Mutational analysis of a minibinder against a Pseudomonadota lysozyme

A phenylalanine stands out in the targeted site of this Pseudomonadota lysozyme, its ring lying amid aliphatic side chains on a largely helical surface bordered by charges.

Target sequence: MGGLPTDQPITKTVAEIMLLYMVRTIYLPAVLKLCPNTDTPERLAALIDFTFNLGIGNLRASTLRRKVNIGDRDAAGIEMMKWVSGGGKVLRGLVLRRTAERQLL

Starting 72-residue minibinder: MLERIARFIQYASIAEVYFADSDDEDEINRIVARFRDGTLSFDSDDEDGEFESEEEAEAYAKFSRRLRRLAQ

Computed backbone of the complex, before any changes:
Amino acid sequence: MGGLPTDQPITKTVAEIMLLYMVRTIYLPAVLKLCPNTDTPERLAALIDFTFNLGIGNLRASTLRRKVNIGDRDAAGIEMMKWVSGGGKVLRGLVLRRTAERQLL
Amino acid sequence: MLERIARFIQYASIAEVYFADSDDEDEINRIVARFRDGTLSFDSDDEDGEFESEEEAEAYAKFSRRLRRLAQ
């Protein structure tokens, strides 16, 4: 144990099991509580991915949440694309991830 | 349905790292399309699957480390 590499990747199968467990027990319940009108697998995927990536607190506090909850899909899409910064700068990987989420939202 | 969402999270996490320096939007569009069609898939239980490149494998390794830390 003490002599093993600290950063060995977990297998894809183990990662899938861990992700499924976390989605079932943490992120899906949080999204359904905060955005109770979410009614399709696509919209759930977008919001759950956002929440996994950025945290429950950020969804809770966001204007994105408010626009989702009033059913304004265009405004929600605009708000989604604001969550693209890390370390004080825009990160292209986050832009791409938000773009995928926006297409599903 | 939750399996599809878990697969989307995994692919999106890899895309975030792997495509950060790419100008190729088509991969994002493909991941979204495969989610909609229900055709995102993982390898079998006993396989780590082949990665297309060392860069993709490294992106997965970064995601894997983050996931392990979240489980602590």

All structures and binding outcomes were computed rather than measured. Initially, binder helices 1 and 3 met that phenylalanine, target F52, along with target L19, while helix 2 lay against target A100 and L104. Each mutant was made from the current lead, the best binder so far, and its mutations were carried forward only if it surpassed that lead.

(1) M1Y and Y60H replaced a terminal methionine resting on target P41 and L44 and a helix 3 tyrosine hydrogen-bonded to the target backbone at I10, T11 and K12. The pair seemed to diminish predicted affinity. Y1 kept the methionine's partners, but H60 touched target T11 and K12 without those bonds, which may explain the decline.

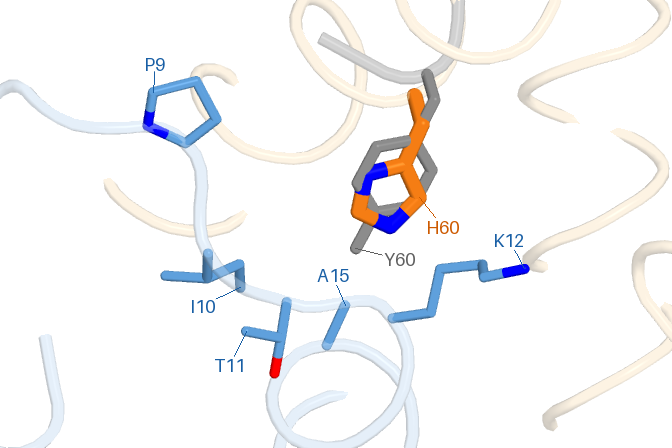
Y60H near target I10, T11 and K12, with the old side chain gray, the new one orange and target residues blue. These views use one predicted model apiece and draw its polar contacts as dashes; the discussion ignores those that don't recur across predictions.

(2) Q10E changed a helix 1 glutamine lying against target L19, and R34G a helix 2 arginine without a stable partner. Binding was predicted to improve, and this mutant became the current lead. E10 lay against target E16, an unfavorable charge pairing that hardly explains the gain. A new salt bridge from binder D45 to target K12 may have contributed.

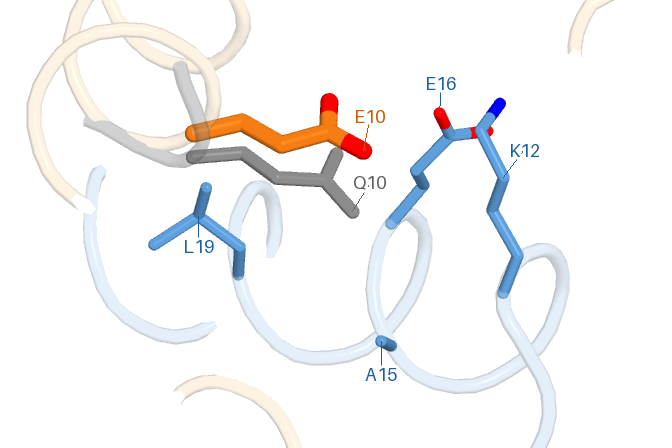
Q10E beside target K12, A15, E16 and L19.

(3) R7Q replaced a helix 1 arginine salt-bridged to target E16, and L67A a helix 3 leucine touching target A15, L19 and F52. Upon these mutations, the modelled complex formed far less readily. Q7 had no lasting partner, and A67 met target M18 and M22 in a shifted pose. Losing both charge pairing and hydrophobic bulk was probably costly.

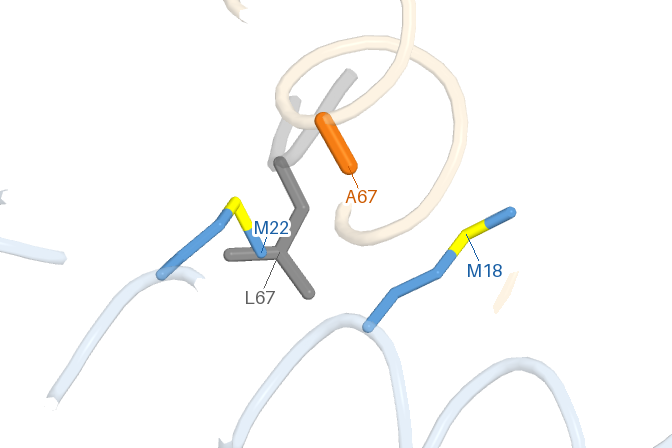
L67A near target M18 and M22, with the old binder superimposed on the new pose.

(4) R4F altered a helix 1 residue grazing target P41. In helix 3, R68N replaced an arginine bonded to the target backbone at T6 and Q8, and L70F a leucine against target M22 and F52. Versus the current lead, this mutant was predicted to be much the weaker binder. F4 made no stable contact, N68 lost target T6 and F70 lost target F52, suggesting a poorer fit for helix 3.

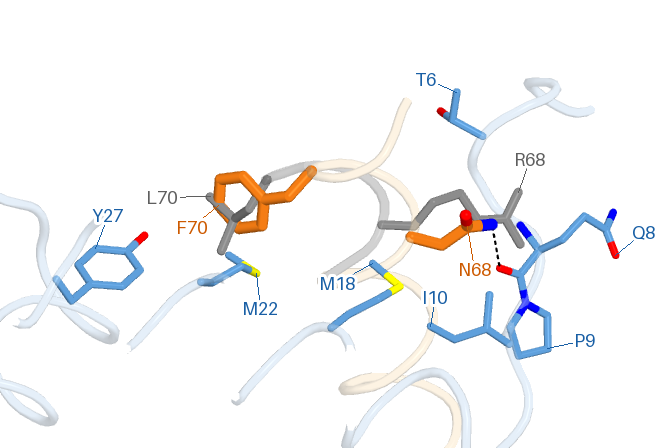
R68N and L70F with target T6, Q8, I10 and M22.

(5) L2E changed a helix 1 leucine against target R24 and L28, and I31Y a helix 2 isoleucine skimming target L96 and A100. Together they appeared to lower computed affinity. E2 added target V23, and Y31 bonded to the backbone of target L96. Placing a carboxylate among nonpolar groups may have outweighed these additions.

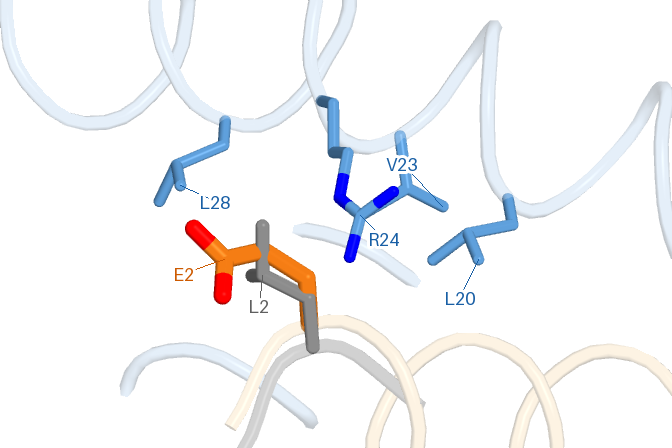
L2E among target L20, V23, R24 and L28.

(6) S44D replaced a loop serine touching target K12, and S64L a helix 3 serine that met target P9 and bonded to the backbone of target I10. The prediction was weakened binding relative to the current lead. D44 disengaged and L64 only brushed the target, perhaps because leucine is bulkier and lacks a hydrogen-bonding hydroxyl.

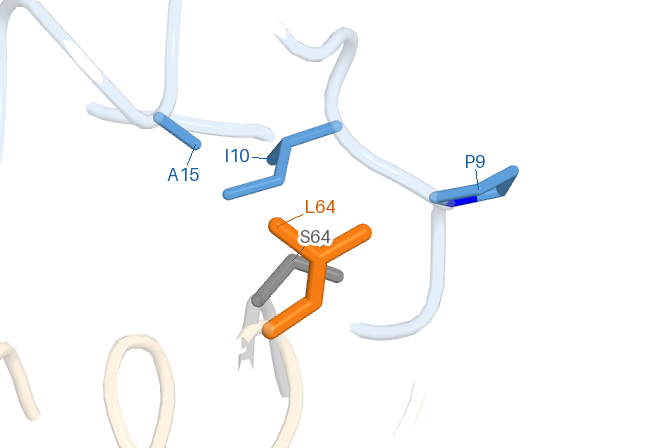
S64L beside target P9, I10 and A15.

(7) A6V enlarged a helix 1 alanine facing target L19 and L20, while R65S shortened a helix 3 arginine lying along target D7, Q8 and P9. With both, the complex was predicted to form less readily. V6 kept the same neighbors, whereas S65 had none that persisted. Crowding at position 6 or lost coverage of the target loop could have been responsible.

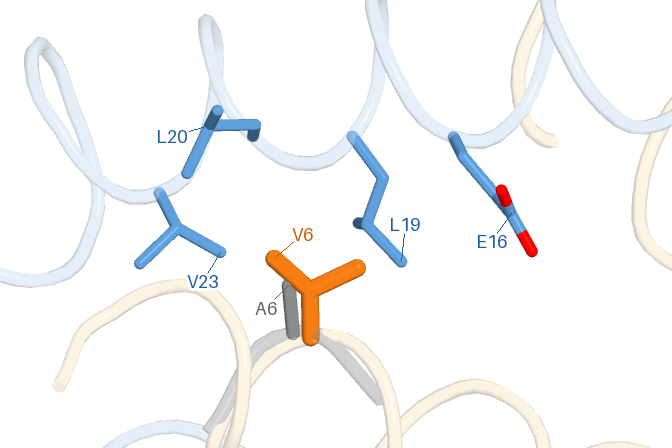
A6V facing target L19, L20 and V23.

(8) I28G and R36T, both in helix 2, removed an isoleucine covering target L96, T99 and A100 and an arginine salt-bridged to target E42. Versus the current lead, this was expected to be the weaker binder. G28 scarcely reached the target and T36 lost the arginine's contacts, probably loosening the helix at both positions.

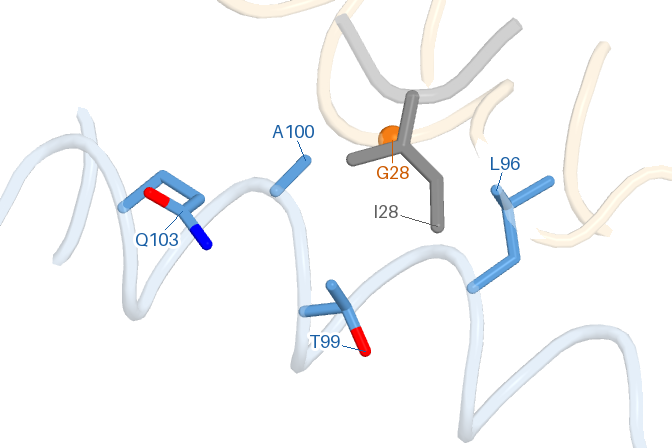
I28G opposite target L96, T99, A100 and Q103.

(9) A12V replaced a helix 1 alanine against target R97, and R68K the arginine that lay on and bonded to target T6 and Q8. These mutations seemed to reduce modelled affinity. V12 still met target R97, and K68 kept both backbone bonds but not the packing. That loss, or valine's lower helix propensity, may have mattered.

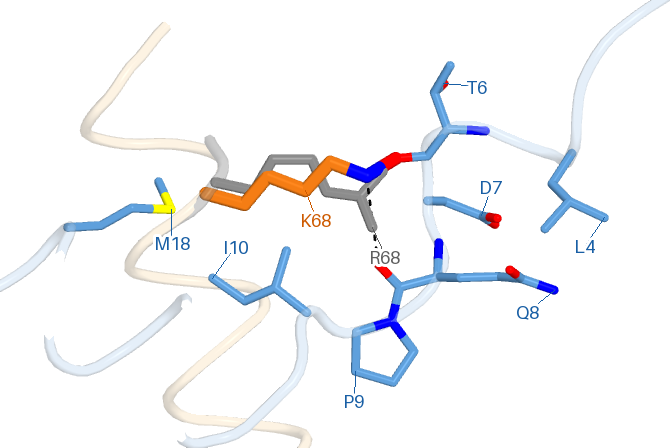
R68K alongside target T6, D7 and Q8.

(10) F51L changed a loop phenylalanine just reaching target K12, and A61L a helix 3 alanine resting on target P9. Computed binding was weakened relative to the current lead. Neither leucine held a contact, suggesting that leucine was a poor fit beside the proline, the lysine or both.

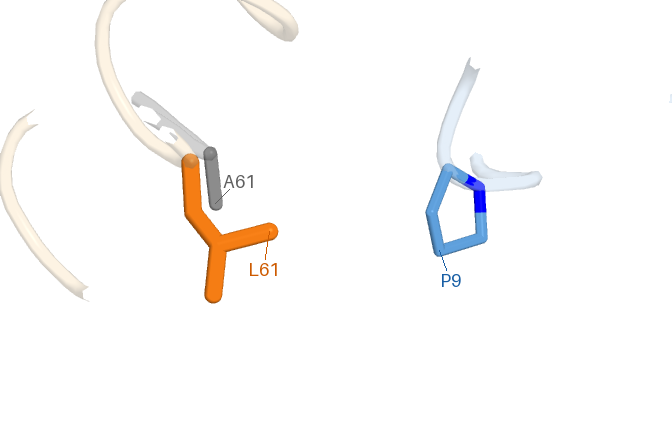
A61L next to target P9.

(11) I9V trimmed a helix 1 isoleucine among target L19, D49 and F52, while the loop mutations D43S and F51W replaced an unengaged aspartate and the phenylalanine near target K12. Upon these changes, the modelled complex formed more readily, making this the current lead. V9 retained its partners and W51 settled against target K12. The larger ring may have helped, although its effect was not isolated.

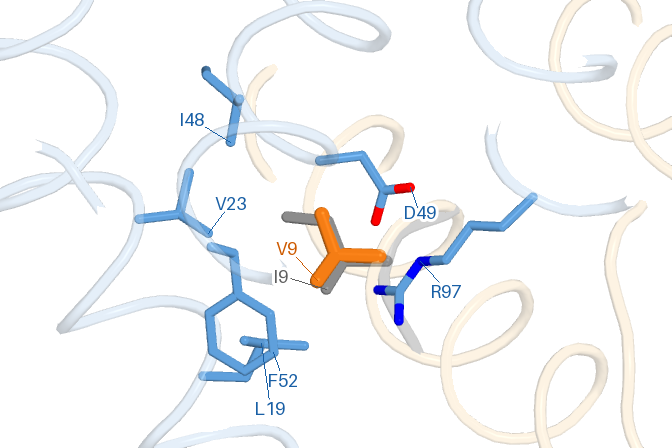
I9V among target L19, D49 and F52.

(12) A12L enlarged the alanine beside target R97, while F63Y and L70R changed two helix 3 residues touching target F52. Versus the current lead, the mutant was predicted to bind far more weakly. L12 additionally reached target D49 and A100, Y63 stayed on target F52, and R70 bonded to that residue's backbone. Crowding at position 12, or polar groups beside the target's ring, plausibly outweighed the added contacts.

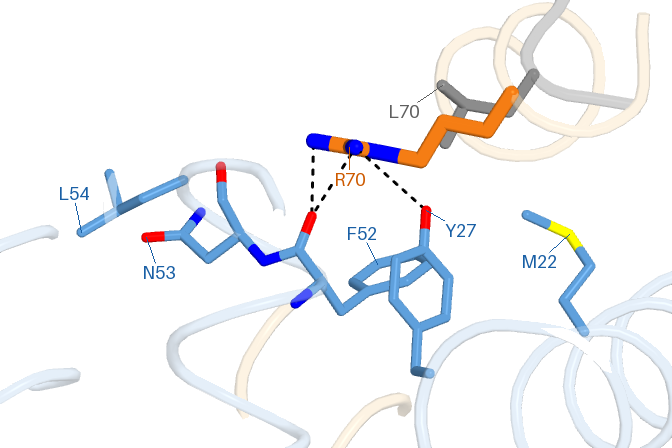
L70R near target M22, F52 and N53.

(13) A6E replaced the alanine on target L19 and L20. In helix 2, D24S removed an aspartate paired with target R92, and E27P a glutamate against target L96. The combination appeared to diminish predicted affinity sharply. The binder could not be placed reliably, leaving its contacts unknown. A buried charge, a lost salt bridge and a helical proline were all possible causes.

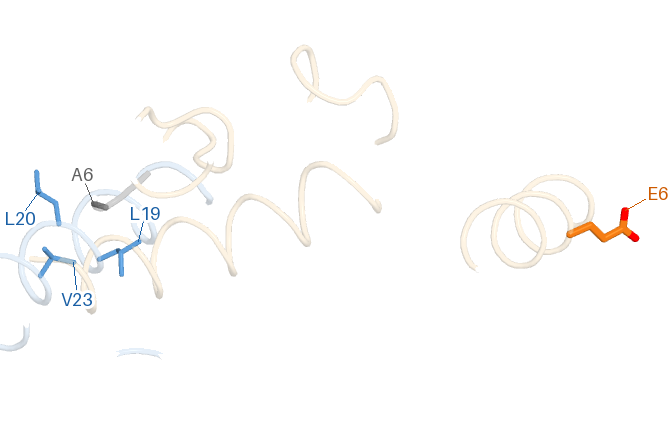
A6E near target L19, L20 and V23, with the mutant superimposed on the earlier design's pose.

(14) A20P, in a loop, and D26A, in helix 2, changed residues that did not consistently touch the target. The prediction was improved binding, and both mutations entered the current lead. Neither new residue engaged the target, so contacts did not explain the result. A stiffer loop or a more stable helix was conceivable.

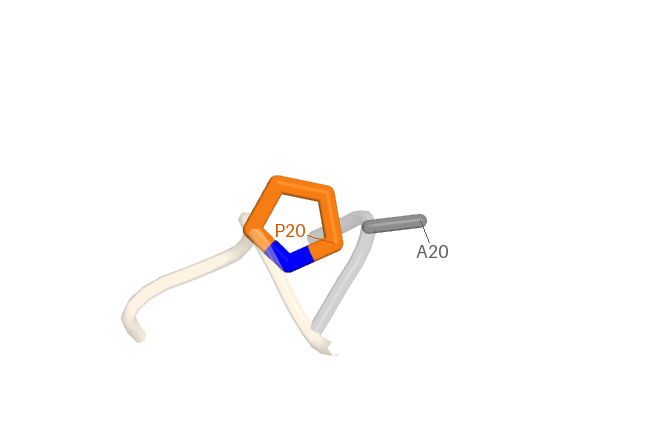
A20P, with no target residue near enough to be drawn.

(15) I31M replaced the isoleucine skimming target L96 and A100, and F63E the phenylalanine against target F52. With these mutations, the computed complex formed much less readily. M31 made fuller contact and E63 remained on target F52, but binder R7 lost its salt bridge to target E16. A carboxylate against the nonpolar ring was a likely liability.

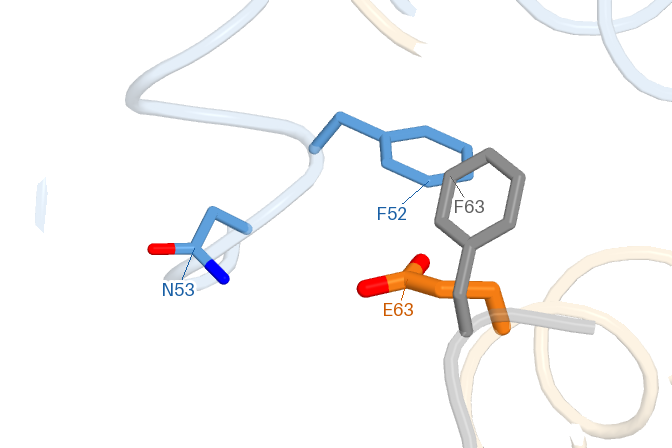
F63E beside target F52 and N53, with the old binder superimposed on the new pose.

(16) M1W changed the methionine on target P41 and L44, S13E a helix 1 serine hydrogen-bonded to target R97, and F42E a loop phenylalanine against target K12. Versus the current lead, this was expected to be a far weaker binder. E13 formed a salt bridge with target R97, but W1 lost target P41, and both E42 and binder D45 released target K12. These losses may have exceeded any benefit from the new pair.

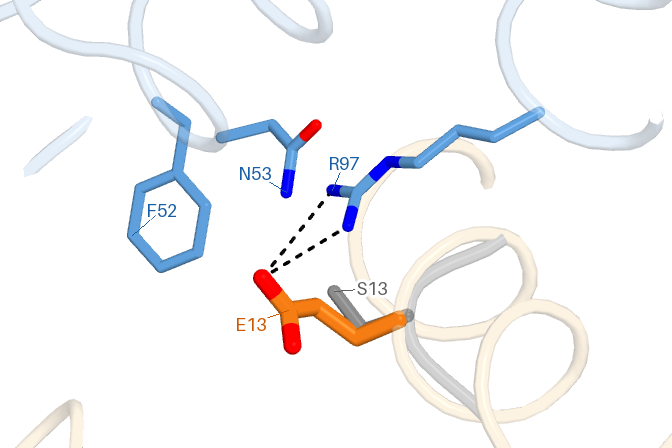
S13E near target F52, N53 and R97.

(17) Y60E and R69Q, both in helix 3, replaced a tyrosine now lying on target K12 and A15 and an arginine grazing target D7. They seemed to lower modelled affinity greatly. E60 hardly reached target K12, Q69 had no stable partner, and binder D45 lost its salt bridge. An opposite charge was apparently no substitute for a ring beside this lysine.

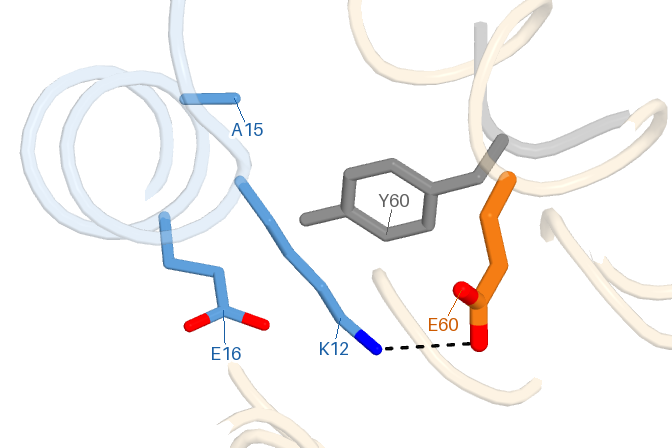
Y60E beside target K12, A15 and E16.

(18) I28M changed the isoleucine over target L96, T99 and A100, A61N the alanine on target P9, and L70N the leucine against target M22 and F52. Predicted binding was weakened relative to the current lead. M28 traded target L96 for Q103, N61 kept target P9, and N70 merely brushed target M22. Reduced nonpolar cover of target F52 was a plausible cause.

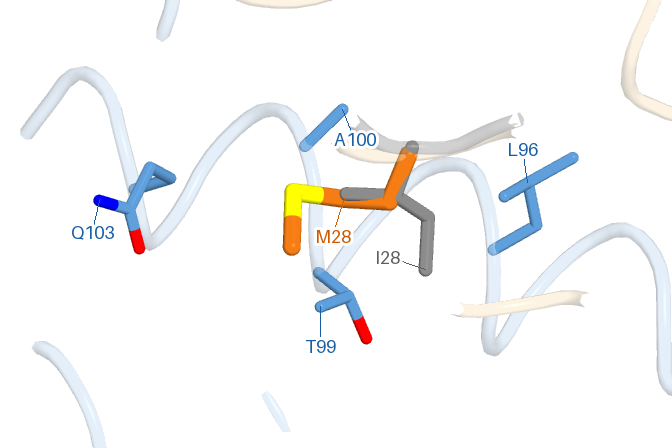
I28M opposite target L96, T99, A100 and Q103.

(19) E10Q reverted the glutamate beside target E16, and E27R reversed the charge of a residue resting on target L96. Upon these mutations, the complex was predicted to form far less readily. Both new side chains made only glancing contact. Together with mutant 2, this suggested a preference for glutamate at position 10, although neither mutant changed it alone.

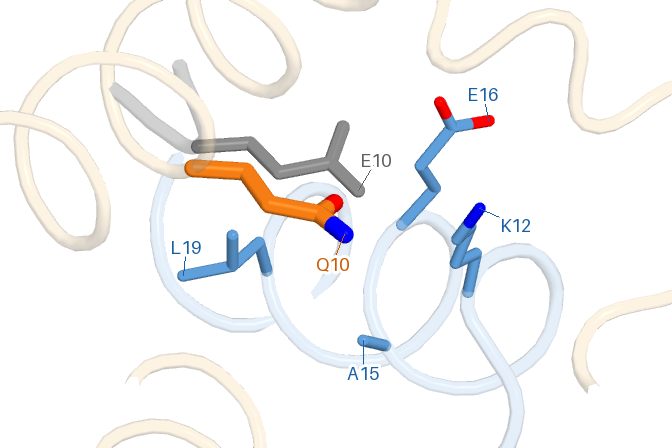
E10Q beside target K12, A15, E16 and L19.

The best design was mutant 14, which carried I9V, Q10E, A20P, D26A, R34G, D43S and F51W and was predicted to bind far better than the starting minibinder.

Final sequence: MLERIARFVEYASIAEVYFPDSDDEAEINRIVAGFRDGTLSFSSDDEDGEWESEEEAEAYAKFSRRLRRLAQ

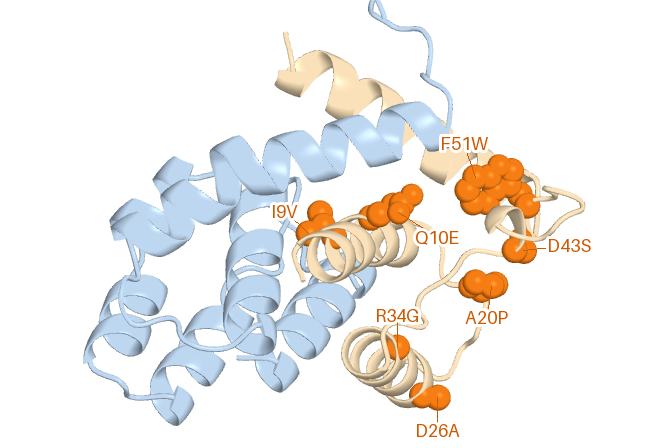
The final complex, with the target pale blue, the binder pale orange and side chains that differ from the start as orange spheres.

Because mutations always came in groups, preferences at single positions remained inferences. The predictions favored nonpolar cover of target L19, M22 and F52 by binder V9, F63, L67 and L70, with small residues at binder positions 6 and 12 and isoleucine at 28 over target L96 and A100. Around target K12, they favored the binder aromatics F42, W51 and Y60, supported by D45, with E10 nearby. The favored polar contacts joined binder R7 to target E16, binder R36 to target E42, and binder S64 and R68 to the backbone of the target's N-terminal loop. The predictions disfavored charged or polar groups on the hydrophobic patch, extra bulk at close-fitting alanines and serines, and acids in place of the rings around target K12.